# Substitutions in a nanobody against an *Acidovorax* globin

The target is a globin from an unclassified *Acidovorax* species.

Target sequence: MPGGPVAAGLRGPAPAGLYQALGEQEGIARLMDDLVERAVKDPRIGPIFQESFKQTKPQALKDSLTAQICLLAGGPCEYDGVDMQSAHMNMKIDKSHFNALVELLQDAMDARRIPFTQQNRLLALLAPMHRDIITVR

Starting nanobody: QVQLQESGGGLVQAGGSLRLSCAASGSNTSSSMMGWYRQAPGKQREFVAISILGRTQYAGSVKGRFTISRDNAKNTVYLQMNSLEPEDTAVYYCNVNALFNPYWGQGTQVTVSA

Backbone model:
Amino acid sequence: MPGGPVAAGLRGPAPAGLYQALGEQEGIARLMDDLVERAVKDPRIGPIFQESFKQTKPQALKDSLTAQICLLAGGPCEYDGVDMQSAHMNMKIDKSHFNALVELLQDAMDARRIPFTQQNRLLALLAPMHRDIITVR
Amino acid sequence: QVQLQESGGGLVQAGGSLRLSCAASGSNTSSSMMGWYRQAPGKQREFVAISILGRTQYAGSVKGRFTISRDNAKNTVYLQMNSLEPEDTAVYYCNVNALFNPYWGQGTQVTVSA
Repeated sequence: MPGGPVAAGLRGPAPAGLYQALGEQEGIARLMDDLVERAVKDPRIGPIFQESFKQTKPQALKDSLTAQICLLAGGPCEYDGVDMQSAHMNMKIDKSHFNALVELLQDAMDARRIPFTQQNRLLALLAPMHRDIITVR
Repeated sequence: QVQLQESGGGLVQAGGSLRLSCAASGSNTSSSMMGWYRQAPGKQREFVAISILGRTQYAGSVKGRFTISRDNAKNTVYLQMNSLEPEDTAVYYCNVNALFNPYWGQGTQVTVSA
């Protein structure tokens, strides 16, 4: 069994302070919760999220996003336990959808008072994913 | 549309080694989480390993025996499995996560005989 209620031994270097600036695991989870709430209500992308949630619990998406953002930011979060529901959820996010989600993420980060410089550090990590999506379509 | 093709599975005696490969096509995956999960008969799928931006994470049951690596130029992730045990028997799935667009391969069977 891994030791204790806190993950033992953080491995590898972290980006300087980004994980902490996002509020660590709990802060990132709240940020993803806010992002998904905004996304569901947004007329540009809400229907995609609402359709996906007919087959997938919203919490499964939030947990997956939390783990991904945490690991991108250099955090110790375990990707262990992300289930098949979130893994098979193909939301077919294209370029315009991704741009809208970035805008909503910025709004959520502003609402949570994350400093602009740290917001930009996170967005820089996400920008290559935008390129990856575009090269398919 | 990322498409994933696993290979390298098979039958091996306990103590042996296998190397799984997963080639991604249809998109550049260098910035995405790529990883491996496995599912034994009658069990839930479980995390095995991930790689993202030069960092790795392993399930405790495989740490020290399995090594994940990537070749970003070939859009491919590998899983080197050493010191295999019968409990490693499972279908192994490749996964690519680009935040909102997770993709899975069809899986490759690994069978470890006692």

Every structure and every change in binding described here came out of a computational model; none of it was observed in an experiment. Residues are numbered sequentially along each chain, so the nanobody positions do not follow an antibody numbering scheme.

## Ser31Gly and Ile50Met

Ser31 sits in CDR1 of the binder and packed against the target's Pro128. Ile50, in CDR2, packed against the target's Tyr79. Together, Ser31Gly and Ile50Met were predicted to make binding no different, so the starting design stayed the best design so far.

Gly31 made only slight contact with the target's Met129, and Met50 only grazed Leu71. Binder Arg55 picked up packing on Gly74. Swapping one nonpolar side chain for another at position 50 probably changed little, though the pair can't be separated here.

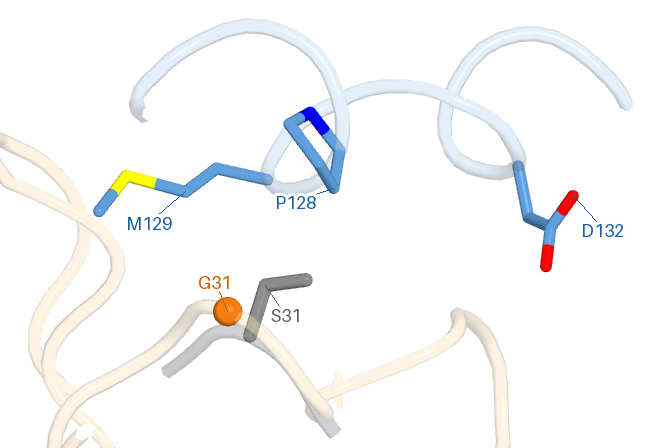
*Ser31Gly with the target's Pro128, Met129 and Asp132; the old side chain is gray, the new one orange and the target's residues blue. These views use one predicted model apiece and draw its polar contacts as dashes; the text counts only contacts that most of the models share.*

## Thr29Val and Pro102Thr

Thr29, in CDR1, made slight contact with the target's Asp132. Pro102, in CDR3, packed on Met89. Binding to the target was what the model examined for this variant, and the predicted result was a plain gain over the best design so far. Both substitutions were carried forward.

Val29 still only grazed Asp132. Thr102 packed on Ala87 and formed a backbone-to-backbone hydrogen bond with Met89. Elsewhere, Ile50 gained packing on Leu71, and the Asn101 side chain now bonded to the backbone of Met91 rather than Lys92, while Arg55 lost its bond to the backbone of Leu71. Proline's backbone has less capacity for hydrogen bonding than threonine's, which may explain the new bond, but the gain belongs to the pair.

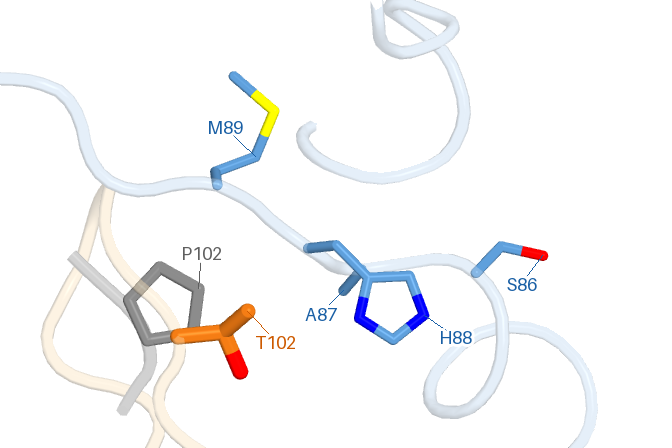
*Pro102Thr with the target's Ser86, Ala87, His88 and Met89.*

## Asn95Trp

Asn95, in CDR3, had no steady contact with the target. The Asn95Trp variant looked, by prediction, like neither a better nor a worse binder than the best design so far, which was kept as it was.

Trp95 packed on the target's Tyr79, and the pose shifted. Val29 and Ser32 gained packing on Ile133, and Met33 on Tyr79, but Ile50 let go of Leu71. One reading is that the new aromatic contact was offset by what the shift cost elsewhere.

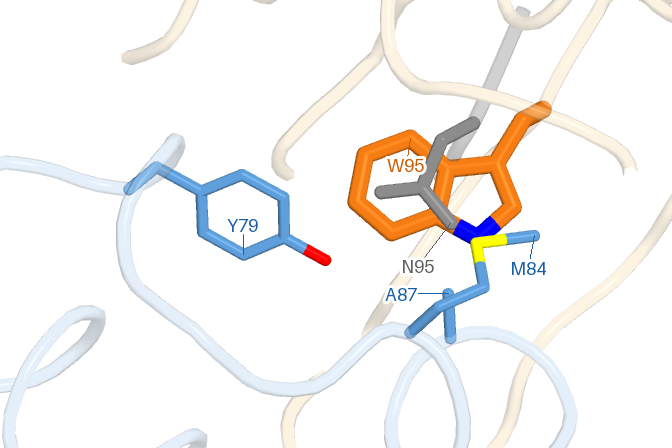
*Asn95Trp with the target's Tyr79, Met84 and Ala87.*

## Ser30Phe

Ser30, in CDR1, only brushed the target's Asp132. On this prediction, Ser30Phe would make binding no different, and the best design so far did not change.

Phe30 brushed Asp132 just as lightly, and Met33 gained packing on Tyr79. A large nonpolar ring probably has little to gain beside a charged aspartate.

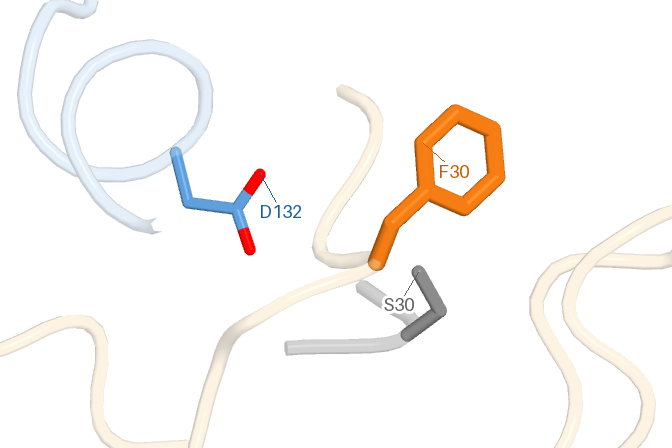
*Ser30Phe with the target's Asp132.*

## Leu99Arg and Phe100Tyr

These CDR3 neighbors both faced nonpolar parts of the target. Leu99 packed on Met129, and its backbone hydrogen bonded to Gln68. Phe100 packed on Phe49, Leu61, Leu65, Met91 and Leu101. Leu99Arg with Phe100Tyr was predicted to make binding much weaker, and neither was kept.

The model could not settle on a trustworthy placement for this variant, so there are no new contacts to compare. A likely reason is that a charged arginine and an added hydroxyl are poorly suited to such greasy surroundings, but the two effects can't be told apart.

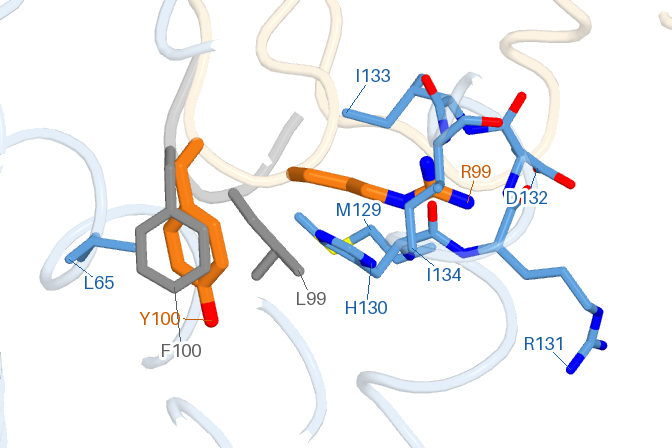
*Leu99Arg and Phe100Tyr, laid onto the earlier design's pose, with the target's Leu65, Met129, His130, Arg131, Asp132, Ile133 and Ile134.*

## Ile52Leu

Ile52, in CDR2, packed on the target's Leu71, Leu72 and Met129. Binding was again what the model examined, and for Ile52Leu the predicted result was a plain gain over the best design so far. Leu52 was carried forward.

Leu52 kept Leu71 and Leu72 and traded Met129 for Gln68. Nearby, the Ser31 side chain bonded to the backbone of Pro128, the Ser32 backbone bonded to Asp132, and Arg55 packed on Leu71. Leucine is just as nonpolar as isoleucine but differently shaped, so a better fit on this greasy patch is a plausible reason. With only one substitution made, the gain can be assigned to it.

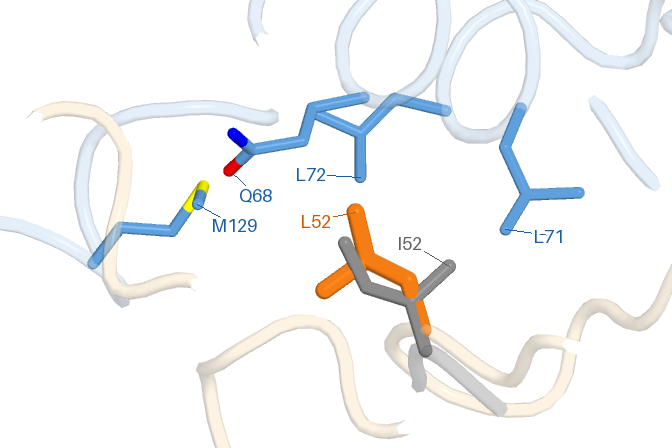
*Ile52Leu with the target's Gln68, Leu71, Leu72 and Met129.*

## Arg55Gly, Ala98Arg and Asn101Val

Arg55, in CDR2, packed on the target's Leu71 and Leu72. In CDR3, Ala98 packed on Asp132, while Asn101 packed on Met89, Asn90 and Met91, with its side chain hydrogen bonded to the backbone of Asn90 and Met91. The triple variant looked like a much worse binder than the best design so far, as predicted, and was dropped.

Gly55 had no steady contact, Arg98 still packed on Asp132, and Val101 touched only Met91. Ser32 lost its hydrogen bonds to Asp132. Gln57 swapped packing on Cys77 for a bond to the backbone of Tyr79, and Leu99 gained packing on Gln68. Valine's side chain cannot hydrogen bond, which probably contributed, but no single substitution can be blamed.

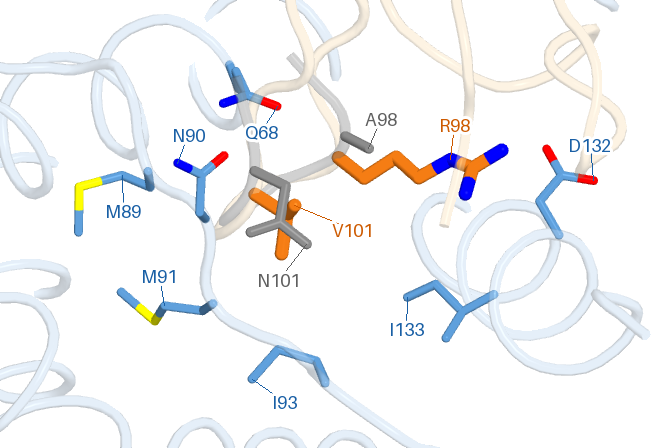
*Ala98Arg and Asn101Val with the target's Gln68, Met89, Asn90, Met91, Ile93, Asp132 and Ile133.*

## Ser51Lys and Thr102Arg

Ser51, in CDR2, grazed the target's Leu71. Thr102 packed on Ala87 and shared its backbone bond with Met89. On this prediction, the two substitutions would make binding weaker, and the best design so far stood.

Lys51 had no steady contact. Arg102 kept the backbone bond and gained hydrogen bonds to Ser64 and Tyr79, but lost Ala87, which Trp104 now packed on instead. Leu99 gained packing on Gln68, while Phe47 lost Tyr79, Ile50 lost Leu71 and Leu52 lost Gln68. The new polar contacts probably did not repay that lost packing.

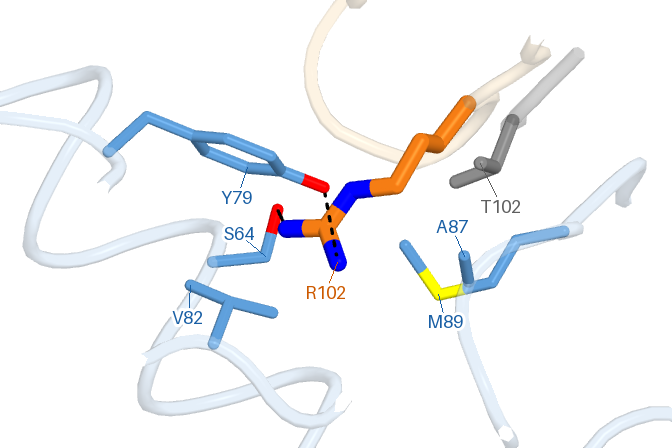
*Thr102Arg with the target's Ser64, Tyr79, Val82, Ala87 and Met89.*

## Ile50Met

This substitution was now made alone, with Ile50 packed on the target's Leu71. Ile50Met was predicted to make binding no different, and Ile50 was retained.

Met50 packed on both Leu71 and Tyr79. Leu52 gained Met129, and Gln57 exchanged packing on Cys77 for a bond to the backbone of Pro76. Both side chains are nonpolar and of similar size, which fits the flat result.

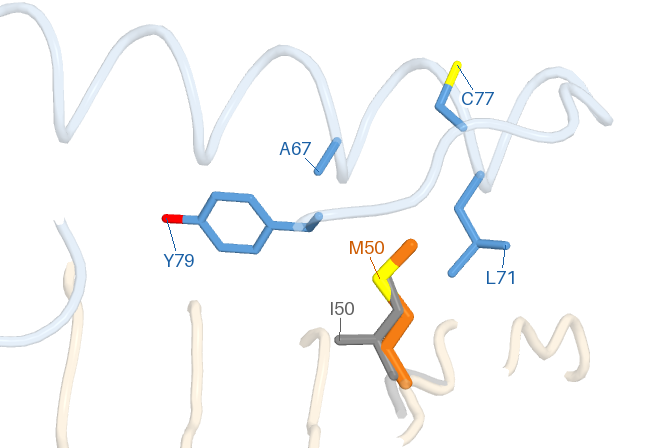
*Ile50Met with the target's Ala67, Leu71, Cys77 and Tyr79.*

## Ser31Gly, Gly54Asp and Tyr58Trp

Ser31 bonded through its side chain to the backbone of the target's Pro128 and through its own backbone to Asp132, and it packed on Met129. Gly54 and Tyr58, both in CDR2, had no steady contact. For this triple variant, examined for binding to the target, the predicted result was a plain gain over the best design so far. All three substitutions were carried forward.

Gly31 kept only the backbone bond to Asp132. Asp54 packed on Pro13. Trp58 packed on Gly9, Leu10 and Arg11 and made backbone-to-backbone bonds with Ala8 and Gly9, while Thr56 made one with Arg11. Leu52 regained Met129 and Leu53 reached Pro128; Leu52 lost Gln68, Leu99 lost Met129 and Phe100 lost Leu61. The broad aromatic surface of tryptophan probably helped on this strand, but the three substitutions were not tested apart.

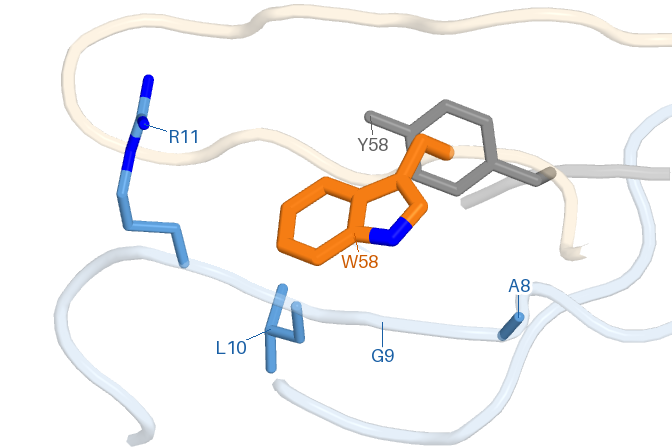
*Tyr58Trp with the target's Ala8, Gly9, Leu10 and Arg11.*

## Asn97Lys, Leu99Arg and Phe100Leu

All three positions are in CDR3. Asn97 hydrogen bonded to the target's Ser64 and packed on Gln68. Leu99 packed on Leu65, Leu126 and Ile133, with its backbone bonded to Gln68. Phe100 packed on Leu35, Phe49, Leu65, Ile93, Leu101 and Ile133. The variant looked like a far worse binder than the best design so far, again by prediction, and was set aside.

Lys97 packed on Ser64 and Gln68 without the hydrogen bond. Arg99 bonded to the backbone of Asp132 and Ile134 and packed on Thr135, leaving its nonpolar partners. Leu100 kept only Ile93 and Leu101. Contacts from Gln1, Arg45 and Ala98 also disappeared. Charge at position 99 and a smaller side chain at 100 both plausibly hurt.

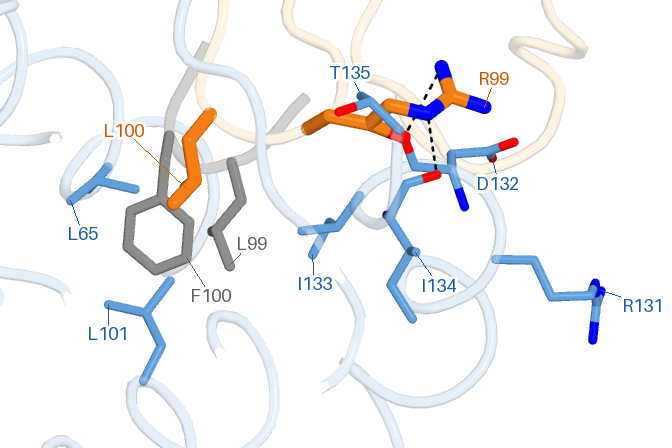
*Leu99Arg and Phe100Leu with the target's Leu65, Leu101, Arg131, Asp132, Ile133, Ile134 and Thr135.*

## Ile50Trp and Gln57Phe

Ile50 packed on the target's Leu71 and Tyr79. Gln57, also in CDR2, packed on Ala7, Leu10, Leu71 and Tyr79, and its side chain hydrogen bonded to Tyr79 and to the backbone of Gly75. On this prediction, the pair would make binding much weaker, so neither was adopted.

Trp50 kept its partners and added Ala67. Phe57 packed on Leu10, Leu71 and Cys77 but made no hydrogen bonds, which its side chain cannot form. Phe100 gained Leu61 and Met91, while Gln1 lost its packing on Asn90. The lost bonds are a likely part of the cause, though the bulk of Trp50 may matter too.

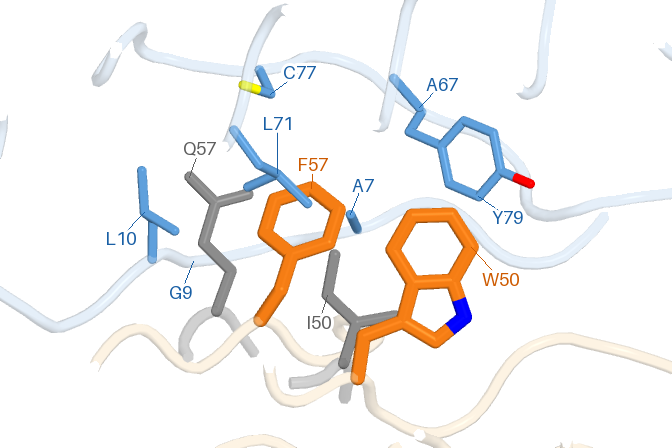
*Ile50Trp and Gln57Phe with the target's Ala7, Gly9, Leu10, Ala67, Leu71, Cys77 and Tyr79.*

## Phe100Gln

Phe100 was still packed among the target's Leu35, Phe49, Leu65, Ile93, Leu101 and Ile133. Phe100Gln was predicted to make binding weaker, and Phe100 stayed.

Gln100 packed on Met91 and Ile93 and bonded to the backbone of Ile133, but the other contacts went, as did Leu99's packing on Leu126. A polar side chain probably suits this nonpolar pocket poorly, even with a hydrogen bond gained.

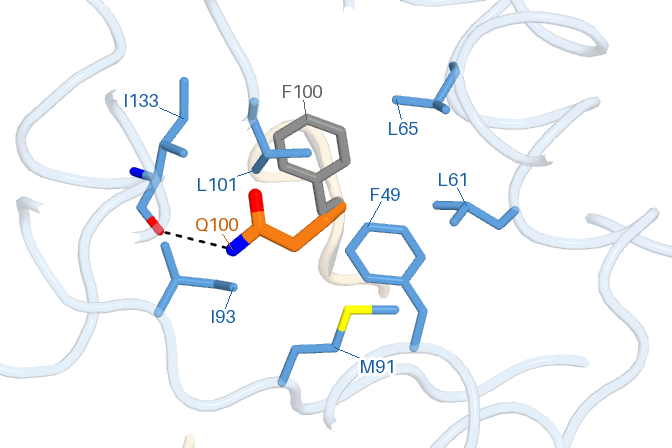
*Phe100Gln with the target's Phe49, Leu61, Leu65, Met91, Ile93, Leu101 and Ile133.*

## Leu52Arg and Thr102Asn

Leu52 packed on the target's Leu71, Leu72 and Met129. Thr102 packed on Ala87, His88 and Met89 and kept its backbone bond with Met89. Binding was examined for the pair, and the predicted result was a large loss relative to the best design so far, which remained in place.

The binder took up a different pose. Arg52 formed salt bridges with Asp107 and Asp110 and packed on Gln106 and Phe116, while Asn102 had no steady contact. A charged side chain is a poor match for the leucine patch, which may be why the original pose was lost.

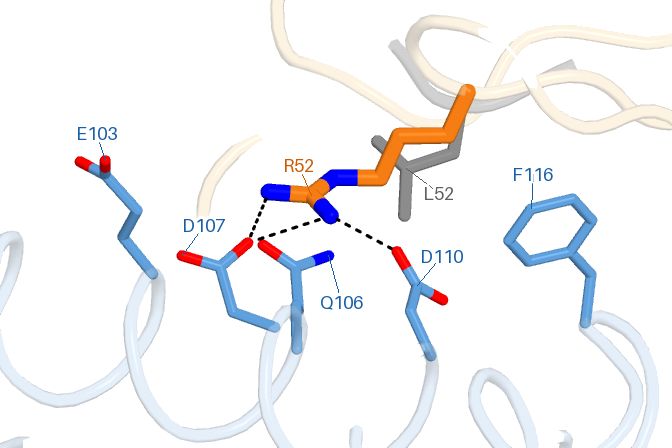
*Leu52Arg, with the old binder laid onto the new pose, and the target's Glu103, Gln106, Asp107, Asp110 and Phe116.*

## Trp58Tyr and Asn101Gly

Trp58 packed on the target's Gly9, Leu10 and Arg11, with backbone bonds to Ala8 and Gly9. Asn101 packed on Met89, Asn90 and Met91, and its side chain bonded to the backbone of Met91. The variant looked like a much worse binder than the best design so far in the model's prediction, and both original residues were kept.

Tyr58 had no steady contact, and Gly101 merely grazed Leu61, Met89 and Met91. Asp54 and Arg55 lost their contacts with Pro13, and Arg45 lost Gln85. Small gains by Met33, Tyr37 and Leu53 evidently did not compensate. Glycine has no side chain with which to replace asparagine's bond, but the blame is shared with position 58.

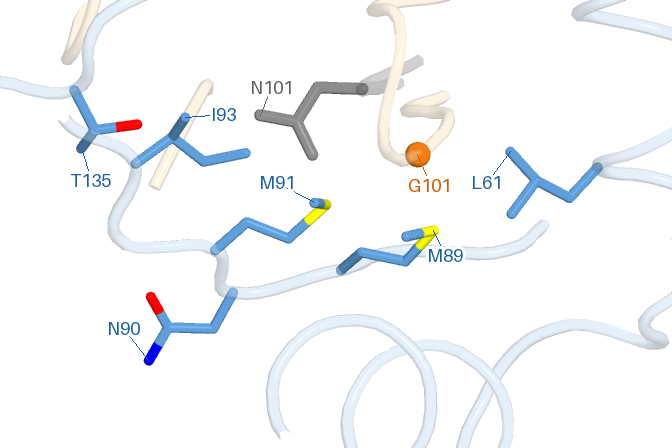
*Asn101Gly with the target's Leu61, Met89, Asn90, Met91, Ile93 and Thr135.*

## Arg55Phe, Thr56Phe and Ala98Gln

Arg55 packed on the target's Pro13 and Leu71, and its side chain bonded to the backbone of Pro13 and Leu72. Thr56 shared a backbone bond with Arg11, and Ala98 packed on Asp132. On this prediction, the three substitutions would make binding far weaker, and none was kept.

Phe55 packed on Pro13 and Ala14, Phe56 packed on Leu10, and Gln98 stayed on Asp132. The hydrogen bonds at 55 and 56 were gone, along with contacts from Gln1, Arg45 and Asp54, although Phe100 gained Leu61 and Met91. Phenylalanine cannot replace arginine's side-chain bonds, a probable but unisolated factor.

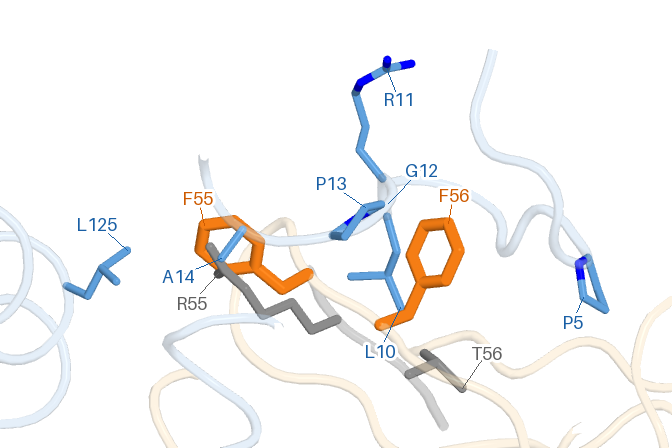
*Arg55Phe and Thr56Phe with the target's Pro5, Leu10, Arg11, Gly12, Pro13, Ala14 and Leu125.*

## Gly31Arg, Asn101Gln and Thr102Val

Gly31 held the target's Asp132 through a backbone bond. Asn101 and Thr102 kept the contacts already described along Ala87 to Met91. Together, the three substitutions were predicted to make binding weaker, and the best design so far was left unchanged.

The pose shifted. Arg31 packed on Pro128 without the backbone bond, Gln101 spread slight contacts from Met89 to Ile133, and Val102 kept only its backbone bond with Met89. Gln1 lost Asn90 and Ser32 lost its backbone bond to Asp132, while Val2 and Ser27 gained Ile133 and Met33 gained Tyr79. The longer glutamine may fit less neatly than asparagine, but the contacts don't show which change mattered most.

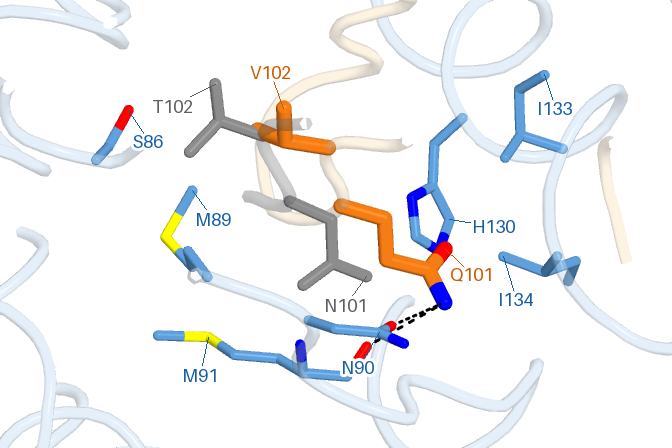
*Asn101Gln and Thr102Val with the target's Ser86, Met89, Asn90, Met91, His130, Ile133 and Ile134.*

## The best design overall

The best design carries Thr29Val, Ser31Gly, Ile52Leu, Gly54Asp, Tyr58Trp and Pro102Thr, and its binding was predicted to be far stronger than that of the starting nanobody.

Best design: QVQLQESGGGLVQAGGSLRLSCAASGSNVSGSMMGWYRQAPGKQREFVAISLLDRTQWAGSVKGRFTISRDNAKNTVYLQMNSLEPEDTAVYYCNVNALFNTYWGQGTQVTVSA

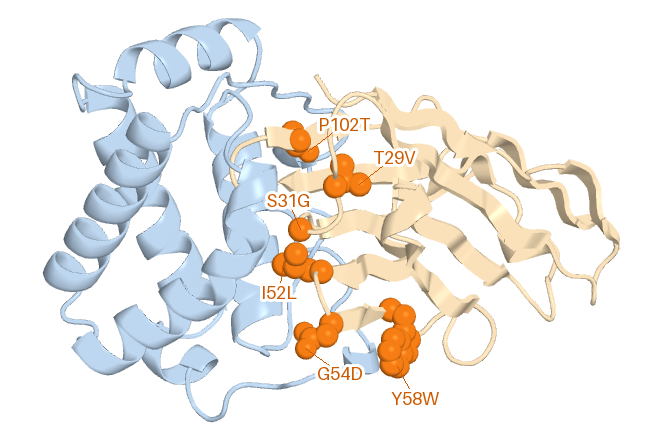
*The whole complex, with the target in pale blue, the binder in pale orange and the side chains that differ from the start as orange spheres.*

## What this target wants from a binder

The predictions favor a nonpolar CDR3 tip. Phe100 fills a pocket lined by Leu35, Phe49, Leu65, Ile93, Leu101 and Ile133, and glutamine there was predicted to weaken binding on its own. Leu99 beside it also appears to need a nonpolar side chain: arginine appeared only in much weaker variants, though always with other changes.

In CDR2, position 52 favors leucine against Leu71, Leu72 and Met129, and a charge there looks risky. Position 50 accepts isoleucine or methionine equally. Trp58 is favored along Ala8 to Arg11, with the caution that it was never tested alone. Arg55 and Gln57 seem worth keeping for their side-chain hydrogen bonds, since their replacements came only in far weaker combinations.

Asn101 is best left as asparagine. Valine, glycine and glutamine all accompanied weaker predicted binding, but never by themselves. Threonine at 102 is favored on similar, equally entangled evidence. In CDR1, glycine at 31 is tolerated, and a larger side chain at 30 brought nothing.

What the predictions advise against is putting charged or polar groups into the leucine-rich surfaces, and giving up side chains that hydrogen bond to the target's backbone in exchange for greasy bulk.